# Reviewing a nanobody against a RelE/StbE toxin

The target is a RelE/StbE family addiction module toxin from Parabacteroides.

Target sequence: MEKPLIIKWKRTARKKARVTYAWYKKEMGVRAADKFINDILEATDLLALNPNMGQPIELKTETCKRNYRSFVEHKNHKIIYYVEKETIHIADIWSNSQDPKEFSKRLK

Starting nanobody, numbered sequentially rather than by antibody convention: EVQLVESGGGLVQPGGSLRLSCAASGFTISEGRMSWVRQAPGKGLEWIGVIFSNGNTYYNPSLKSLVTISRDNSKNTLYLQMNSLRAEDTATYYCARIERGGLATTYSITMIWGQGTTVTVSS

Modelled complex:
């Protein structure tokens, strides 16, 4: 095992985390919101230790040259990320269809 | 002072099983993230798996069928159960505490290690 990767949150992912946290807090209370963010942070720590645990995302075209991967957190959310050098970039968080704040998927 | 002490290593026959222990002091293992890592002679470190504060476990896919991580919070002790051991499982096994270096948008995680316990799988 190499050294754990440096974790960097991209702006889109940070915004998604804030919006999703606010939704959980409003709809289900602060405990649910805290669980959401803690579960996401634990998953990103796992990915920094073993970035190959996520599945490759097939982006067949366009200008995107990055090798994006997705990791499913407890059936509720997908963490979209890629590795560059010694850094894992948390690019986006996608929610399941039961989350009314589904924000997909424009990857660069 | 944070300390981690591994034990339970030794000589075991191929196909055998072994349970390693990691006694933690200076912190409560259920409030953090704990991991097992190994290093075979002449090789780099290989991550085995992690247990999170909520009890969820995740494993290196190449090892997932061979190992189980558990803990006993009343004894502040982490365990690694290893089954169907093979010669290539010969290694020094370390337990580790995973720490996160802040809440900024760019950060790293670090591991605080024990001294290790050696497992030799040999006829």

All structures and effects on binding here are computed estimates, not measurements.

## Step 1

The binder takes two swaps, tyrosine 58 to lysine and arginine 100 to lysine. Of the starting design and this variant, the better predicted binder is the starting design.

Tyr58 rests against target Leu46 and Phe71, while Arg100 lies along target Leu41 and forms a salt bridge with Asp45. Lysine offers neither an aromatic ring nor arginine's broad charged group, but the variant cannot be placed reliably, so neither loss can be singled out.

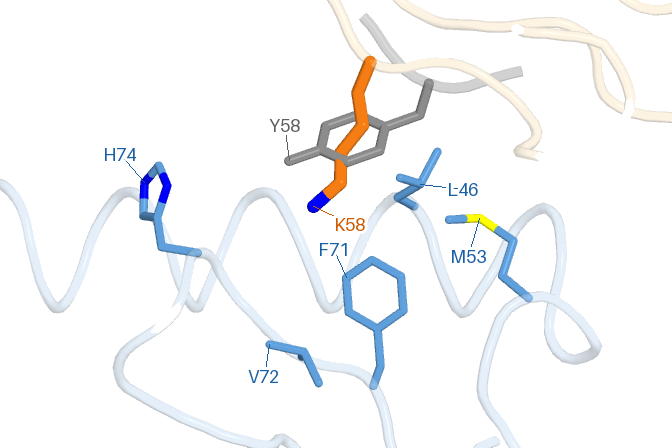
Tyrosine 58 to lysine near target Leu46, Met53 and Phe71, with the old side chain gray, the new orange and the target's residues blue. Dashes in these pictures mark polar contacts in a single prediction; the text follows the consensus of the predictions, so the two can differ.

## Step 2

The arginine 100 to glutamate variant is predicted to bind less strongly. It has no dependable pose, but an acid replacing the partner of target Asp45 plausibly turns attraction into repulsion.

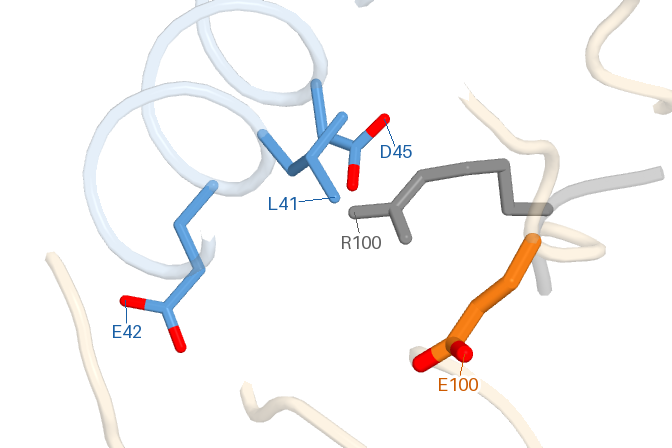
Arginine 100 to glutamate, beside target Leu41, Glu42 and Asp45.

## Step 3

In predicted binding, swapping phenylalanine 52 to tyrosine and tyrosine 107 to phenylalanine is a setback. Phe52 contacts target Glu42 and Leu46, and Tyr107 pairs its backbone with target Ile7. One ring gains a hydroxyl and the other loses one; the modelled complex is too uncertain to show which matters.

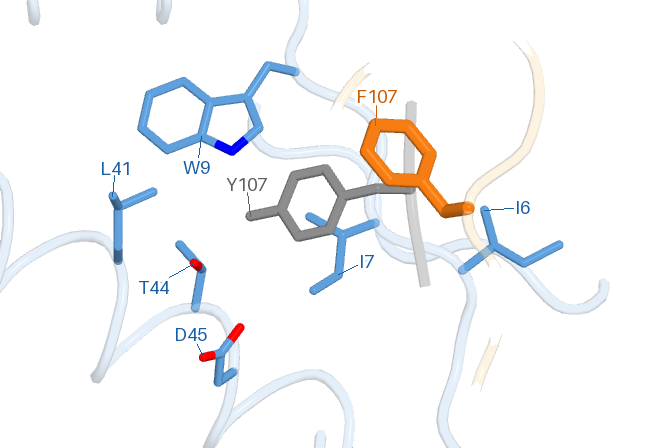
Tyrosine 107 to phenylalanine, overlaid on the earlier pose near target Ile7, Trp9 and Thr44.

## Step 4

Together, phenylalanine 52 to leucine, tyrosine 58 to histidine and isoleucine 109 to valine are predicted to be roughly neutral, so the starting sequence remains the working design.

Leu52 keeps target Glu42 but loses Leu46, His58 trades target Phe71 for Met53, and Val109 loses target Pro4. Binder Val50 replaces Trp47 against target Leu46, perhaps helping to preserve the packing.

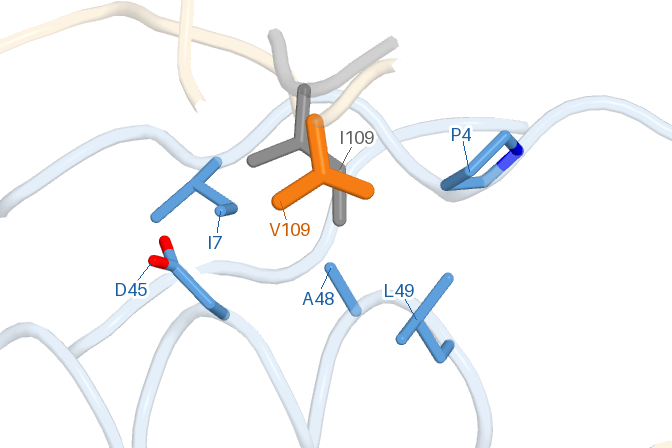
Isoleucine 109 to valine, among target Pro4, Asp45 and Leu49.

## Step 5

Swap isoleucine 109 to tryptophan and predicted binding declines. Ile109 fits among target Pro4, Asp45 and Leu49. The indole may be too large for that space, though no reliable pose confirms this.

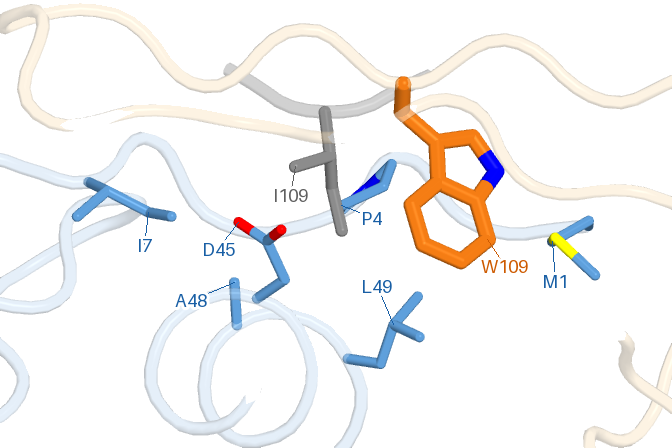
Isoleucine 109 to tryptophan, with target Pro4, Asp45 and Leu49.

## Step 6

This step swaps isoleucine 109 to arginine and methionine 111 to leucine. Between variant and working design, the prediction favors the working design.

Both original residues touch target Leu49, and Met111 also reaches target Met1. Burying a charge here may be costly, but the variant's placement is unresolved and either swap could be responsible.

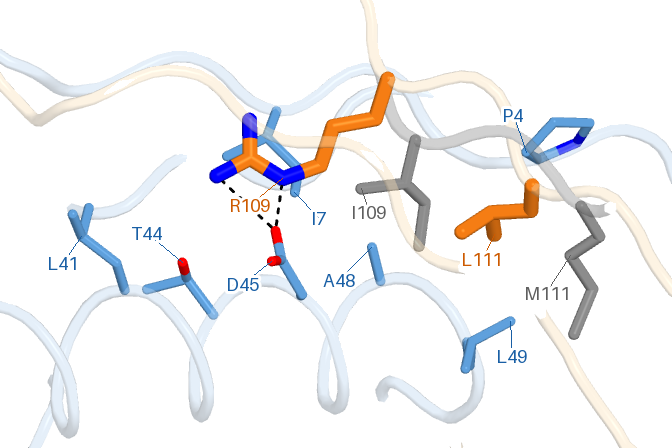
Isoleucine 109 to arginine and methionine 111 to leucine, near target Pro4, Asp45 and Leu49.

## Step 7

With arginine 33 to glycine and alanine 104 to glutamine, the nanobody is expected to bind far more strongly. This becomes the working design.

In CDR1, Arg33 gives up a salt bridge with target Asp45, and Gly33 only grazes target Glu42. Position 104 has no steady contact before or after. Elsewhere, binder Phe52 reaches target Asp45, Ser53 hydrogen-bonds to target Asn38, and Val37 meets target Met1. Removing arginine may let its neighbors settle closer, although the swaps are not tested separately.

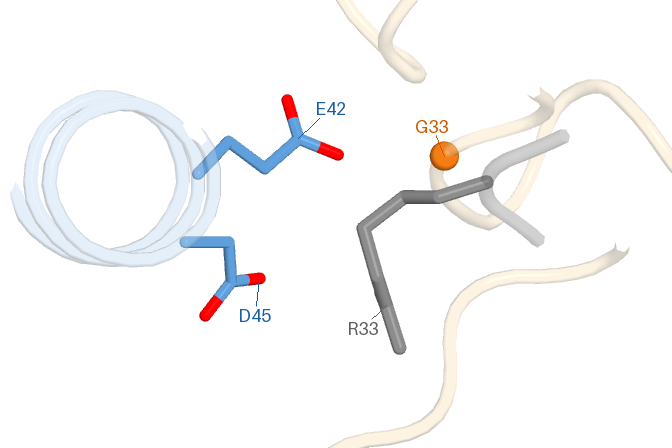
Arginine 33 to glycine, opposite target Glu42 and Asp45.

## Step 8

For predicted binding, isoleucine 109 to valine alone is a move backward from the working design. The shorter side chain keeps target Pro4 but loses Asp45 and Leu49. The pose shifts, and despite new contacts for binder Gly33 and Val50, the framework loses contacts with target Met1, including a backbone hydrogen bond. Isoleucine seems to help seat this version of the binder.

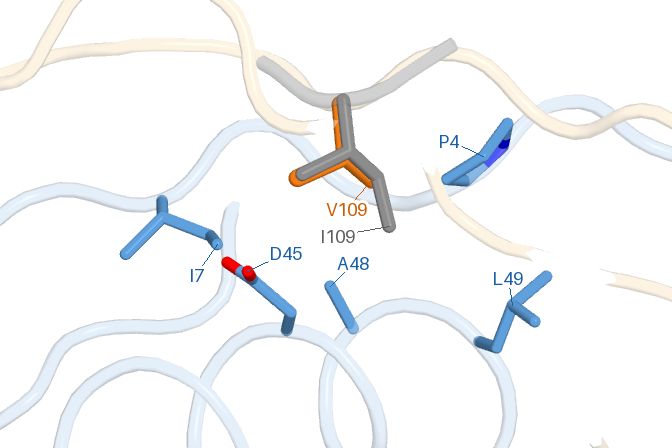
Isoleucine 109 to valine, beside target Pro4, Asp45 and Leu49.

## Step 9

Applied together, glycine 33 to methionine, tyrosine 58 to histidine and isoleucine 109 to valine are predicted to benefit binding. All three carry forward.

Met33 lies against target Glu42 and Asp45. His58 retains target Leu46, Met53 and Phe71 and adds a hydrogen bond to Glu73, while Val109 keeps only target Asp45. Binder Phe52 exchanges target Asp45 for Ala43 and Glu73. Since valine alone is unfavorable, the gain probably involves one or both of the other swaps.

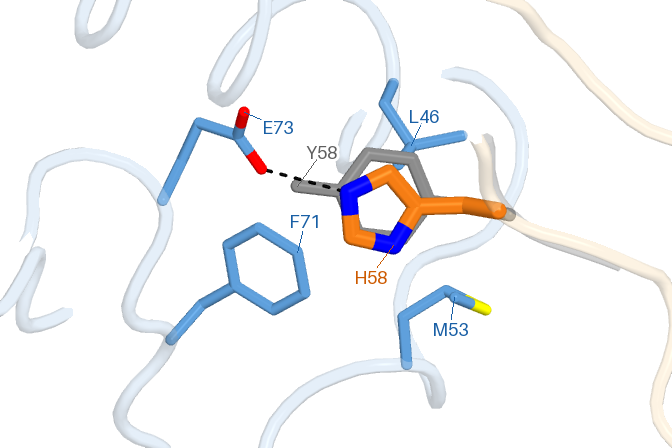
Tyrosine 58 to histidine, with target Leu46, Met53, Phe71 and Glu73.

## Step 10

Swap threonine 105 to serine and predicted binding hardly shifts, so threonine stays. Either residue hydrogen-bonds to target Trp9 backbone to backbone, which apparently does not need threonine's methyl group.

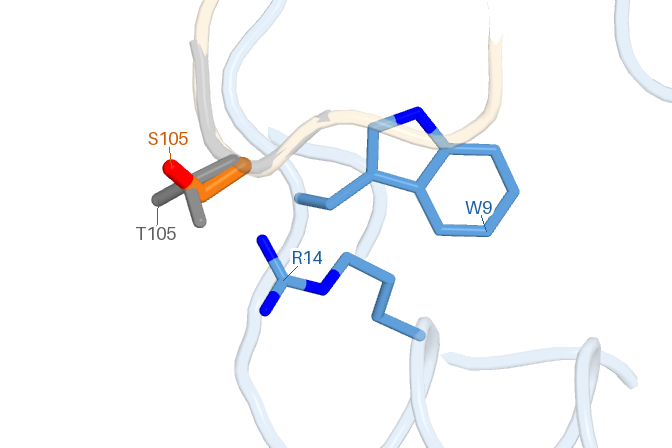
Threonine 105 to serine, beside target Trp9 and Arg14.

## Step 11

Of the working design and its tyrosine 59 to leucine variant, the better predicted binder is the working design. Both side chains merely brush target Met53, and binder Ser53 even regains its hydrogen bond to target Asn38. The contacts do not explain the loss.

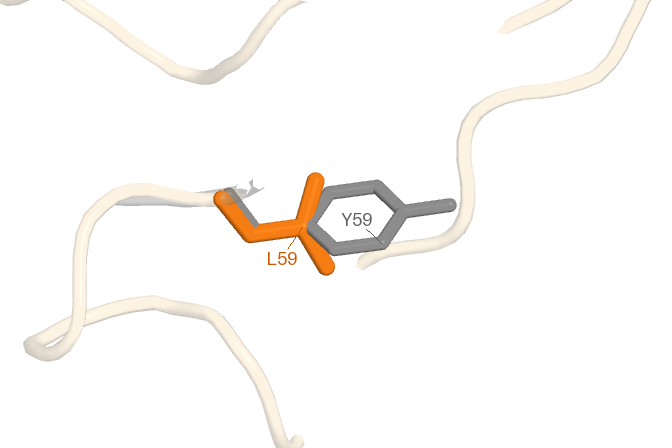
Tyrosine 59 to leucine, with no target residue near enough to draw.

## Step 12

The variant combining methionine 33 to tryptophan and threonine 106 to methionine is expected to bind far less strongly. Met33 sits against target Glu42 and Asp45, whereas Thr106 only skims the target strand from Ile6 to Lys8. A rigid indole might crowd the target helix, but without a trustworthy pose either swap remains suspect.

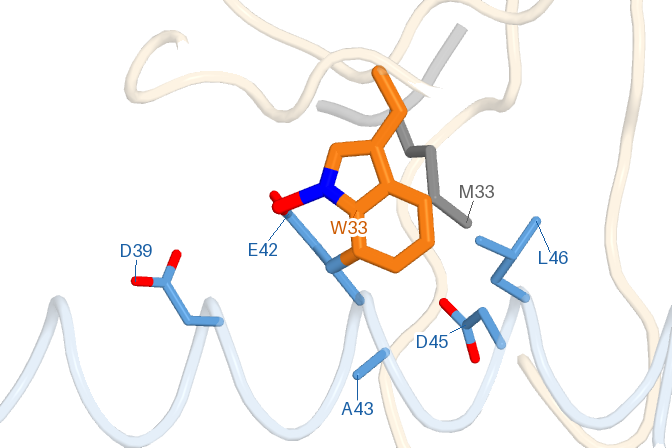
Methionine 33 to tryptophan, facing target Glu42, Asp45 and Leu46.

## Step 13

In modelled binding, asparagine 54 to lysine is neither a gain nor a loss, and is not kept. Asn54 hydrogen-bonds to target Asp39 and Glu73. Lysine forms salt bridges with both but approaches target Lys35, whose like charge may cancel the benefit.

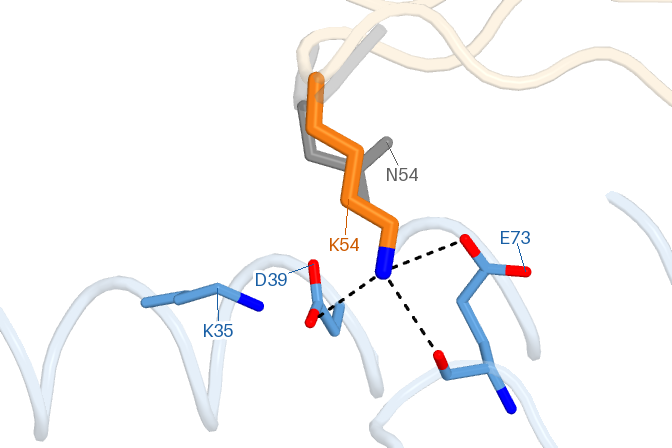
Asparagine 54 to lysine, among target Lys35, Asp39 and Glu73.

## Step 14

Swapping glutamine 104 to glycine is predicted to be about neutral, and glutamine stays. Its faint contact with target Trp9 and Arg14 disappears, and binder Leu103 leaves target Trp9 and Ala17, while gains elsewhere include Met33 reaching target Leu46. Glutamine appears dispensable, which points indirectly to position 33 for the gain in step 7.

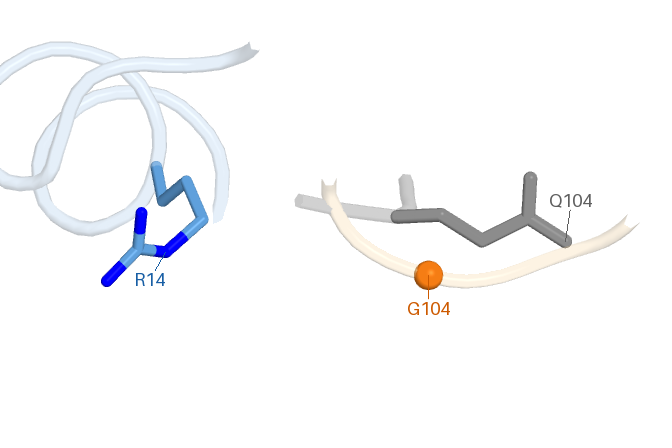
Glutamine 104 to glycine, near target Arg14.

## Step 15

Swap threonine 105 to tryptophan and predicted binding improves, giving a new working design.

Trp105 keeps the backbone hydrogen bond to target Trp9 and adds packing against Trp9 and Arg14. A broad aromatic face suits both another ring and arginine's flat cation, which may explain the gain. Binder Arg100 also trades a hydrogen bond to target Asn38 for a salt bridge with Asp45, and Thr106 settles against target Lys8.

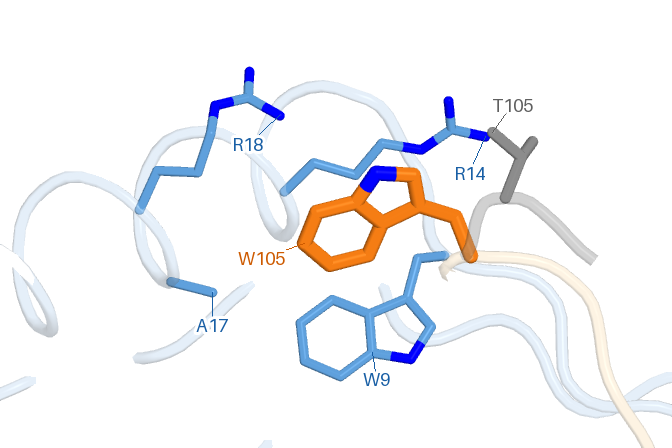
Threonine 105 to tryptophan, with target Trp9, Arg14, Ala17 and Arg18.

## Step 16

Between the methionine 33 to glutamate variant and the working design, the prediction favors the working design. Glu33 still touches target Glu42 and Asp45 but loses methionine's contact with Leu46. Its negative charge is probably repelled by those acids.

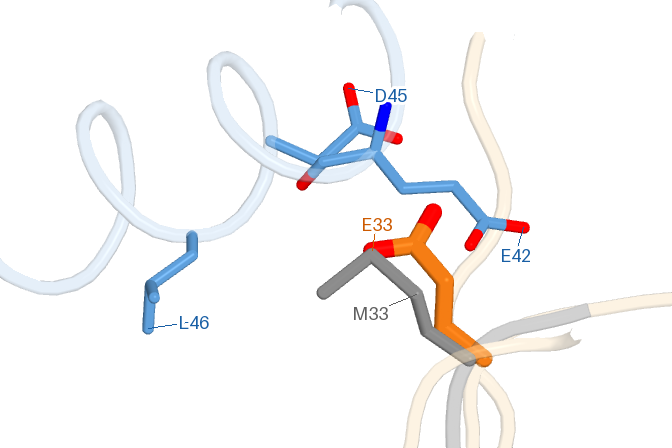
Methionine 33 to glutamate, opposite target Glu42, Asp45 and Leu46.

## Step 17

With phenylalanine 52 to tyrosine and tryptophan 105 to isoleucine, the variant is predicted to bind far less strongly.

Tyr52 keeps target Glu42 and Leu46 but loses Ala43 and Glu73, and binder Asn54 and Asn56 lose their hydrogen bonds to target Glu73. Ile105 retains the backbone bond and touches target Arg14, but no longer nestles against Trp9. A disruptive hydroxyl and a missing indole may both contribute.

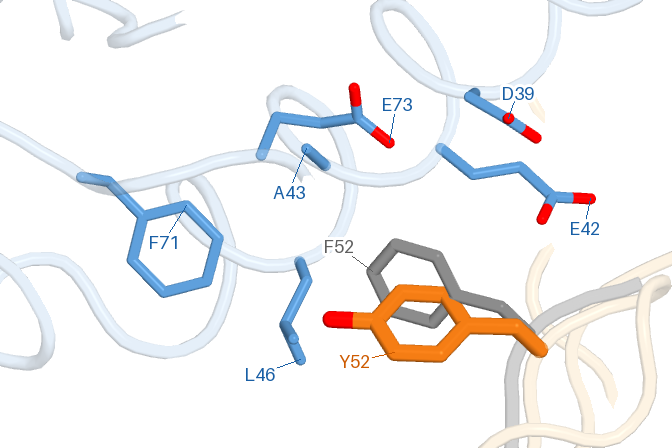
Phenylalanine 52 to tyrosine, among target Glu42, Ala43, Leu46 and Glu73.

## The resulting design

The best design comes from step 15 and is predicted to bind far better than the start. It carries arginine 33 to methionine, tyrosine 58 to histidine, alanine 104 to glutamine, threonine 105 to tryptophan and isoleucine 109 to valine.

Final sequence: EVQLVESGGGLVQPGGSLRLSCAASGFTISEGMMSWVRQAPGKGLEWIGVIFSNGNTHYNPSLKSLVTISRDNSKNTLYLQMNSLRAEDTATYYCARIERGGLQWTYSVTMIWGQGTTVTVSS

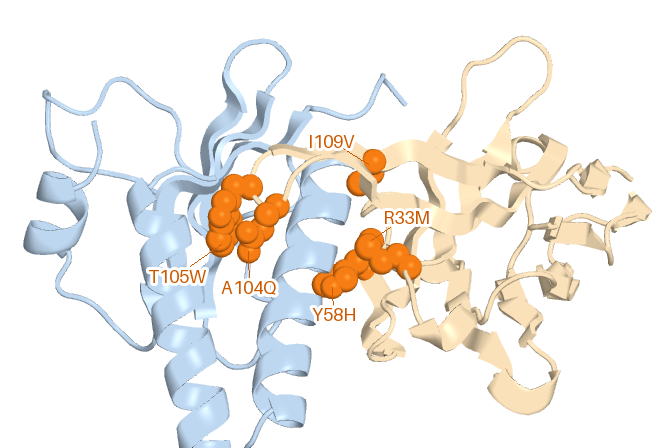
The whole final complex, with the target pale blue, the binder pale orange and side chains that differ from the start as orange spheres.

## What this target wants

The predictions favor a CDR3 whose backbone pairs with target Trp9 and Ile7 through positions 105 and 107, with a large aromatic at 105 and tyrosine retained at 107. Binder Arg100 supplies a positive partner for target Asp45. Position 109 suits a compact branched hydrophobe, though valine is accepted only alongside other swaps. Binder Trp47, Ile98 and Met111 cover the nonpolar surface formed by target Met1, Leu46, Leu49 and Met53.

Against target Glu42, Asp45 and Leu46, the favored pair is a flexible, uncharged methionine at 33 and phenylalanine at 52. Polar binder residues Asn54, Asn56 and His58 provide hydrogen bonds to target Glu73.

The predictions argue against glutamate at 33 or 100, tryptophan at 109 and leucine at 59. Tyrosine at 52, tryptophan at 33, lysine at 58 or 100 and arginine at 109 also look unfavorable, but are seen only in combinations.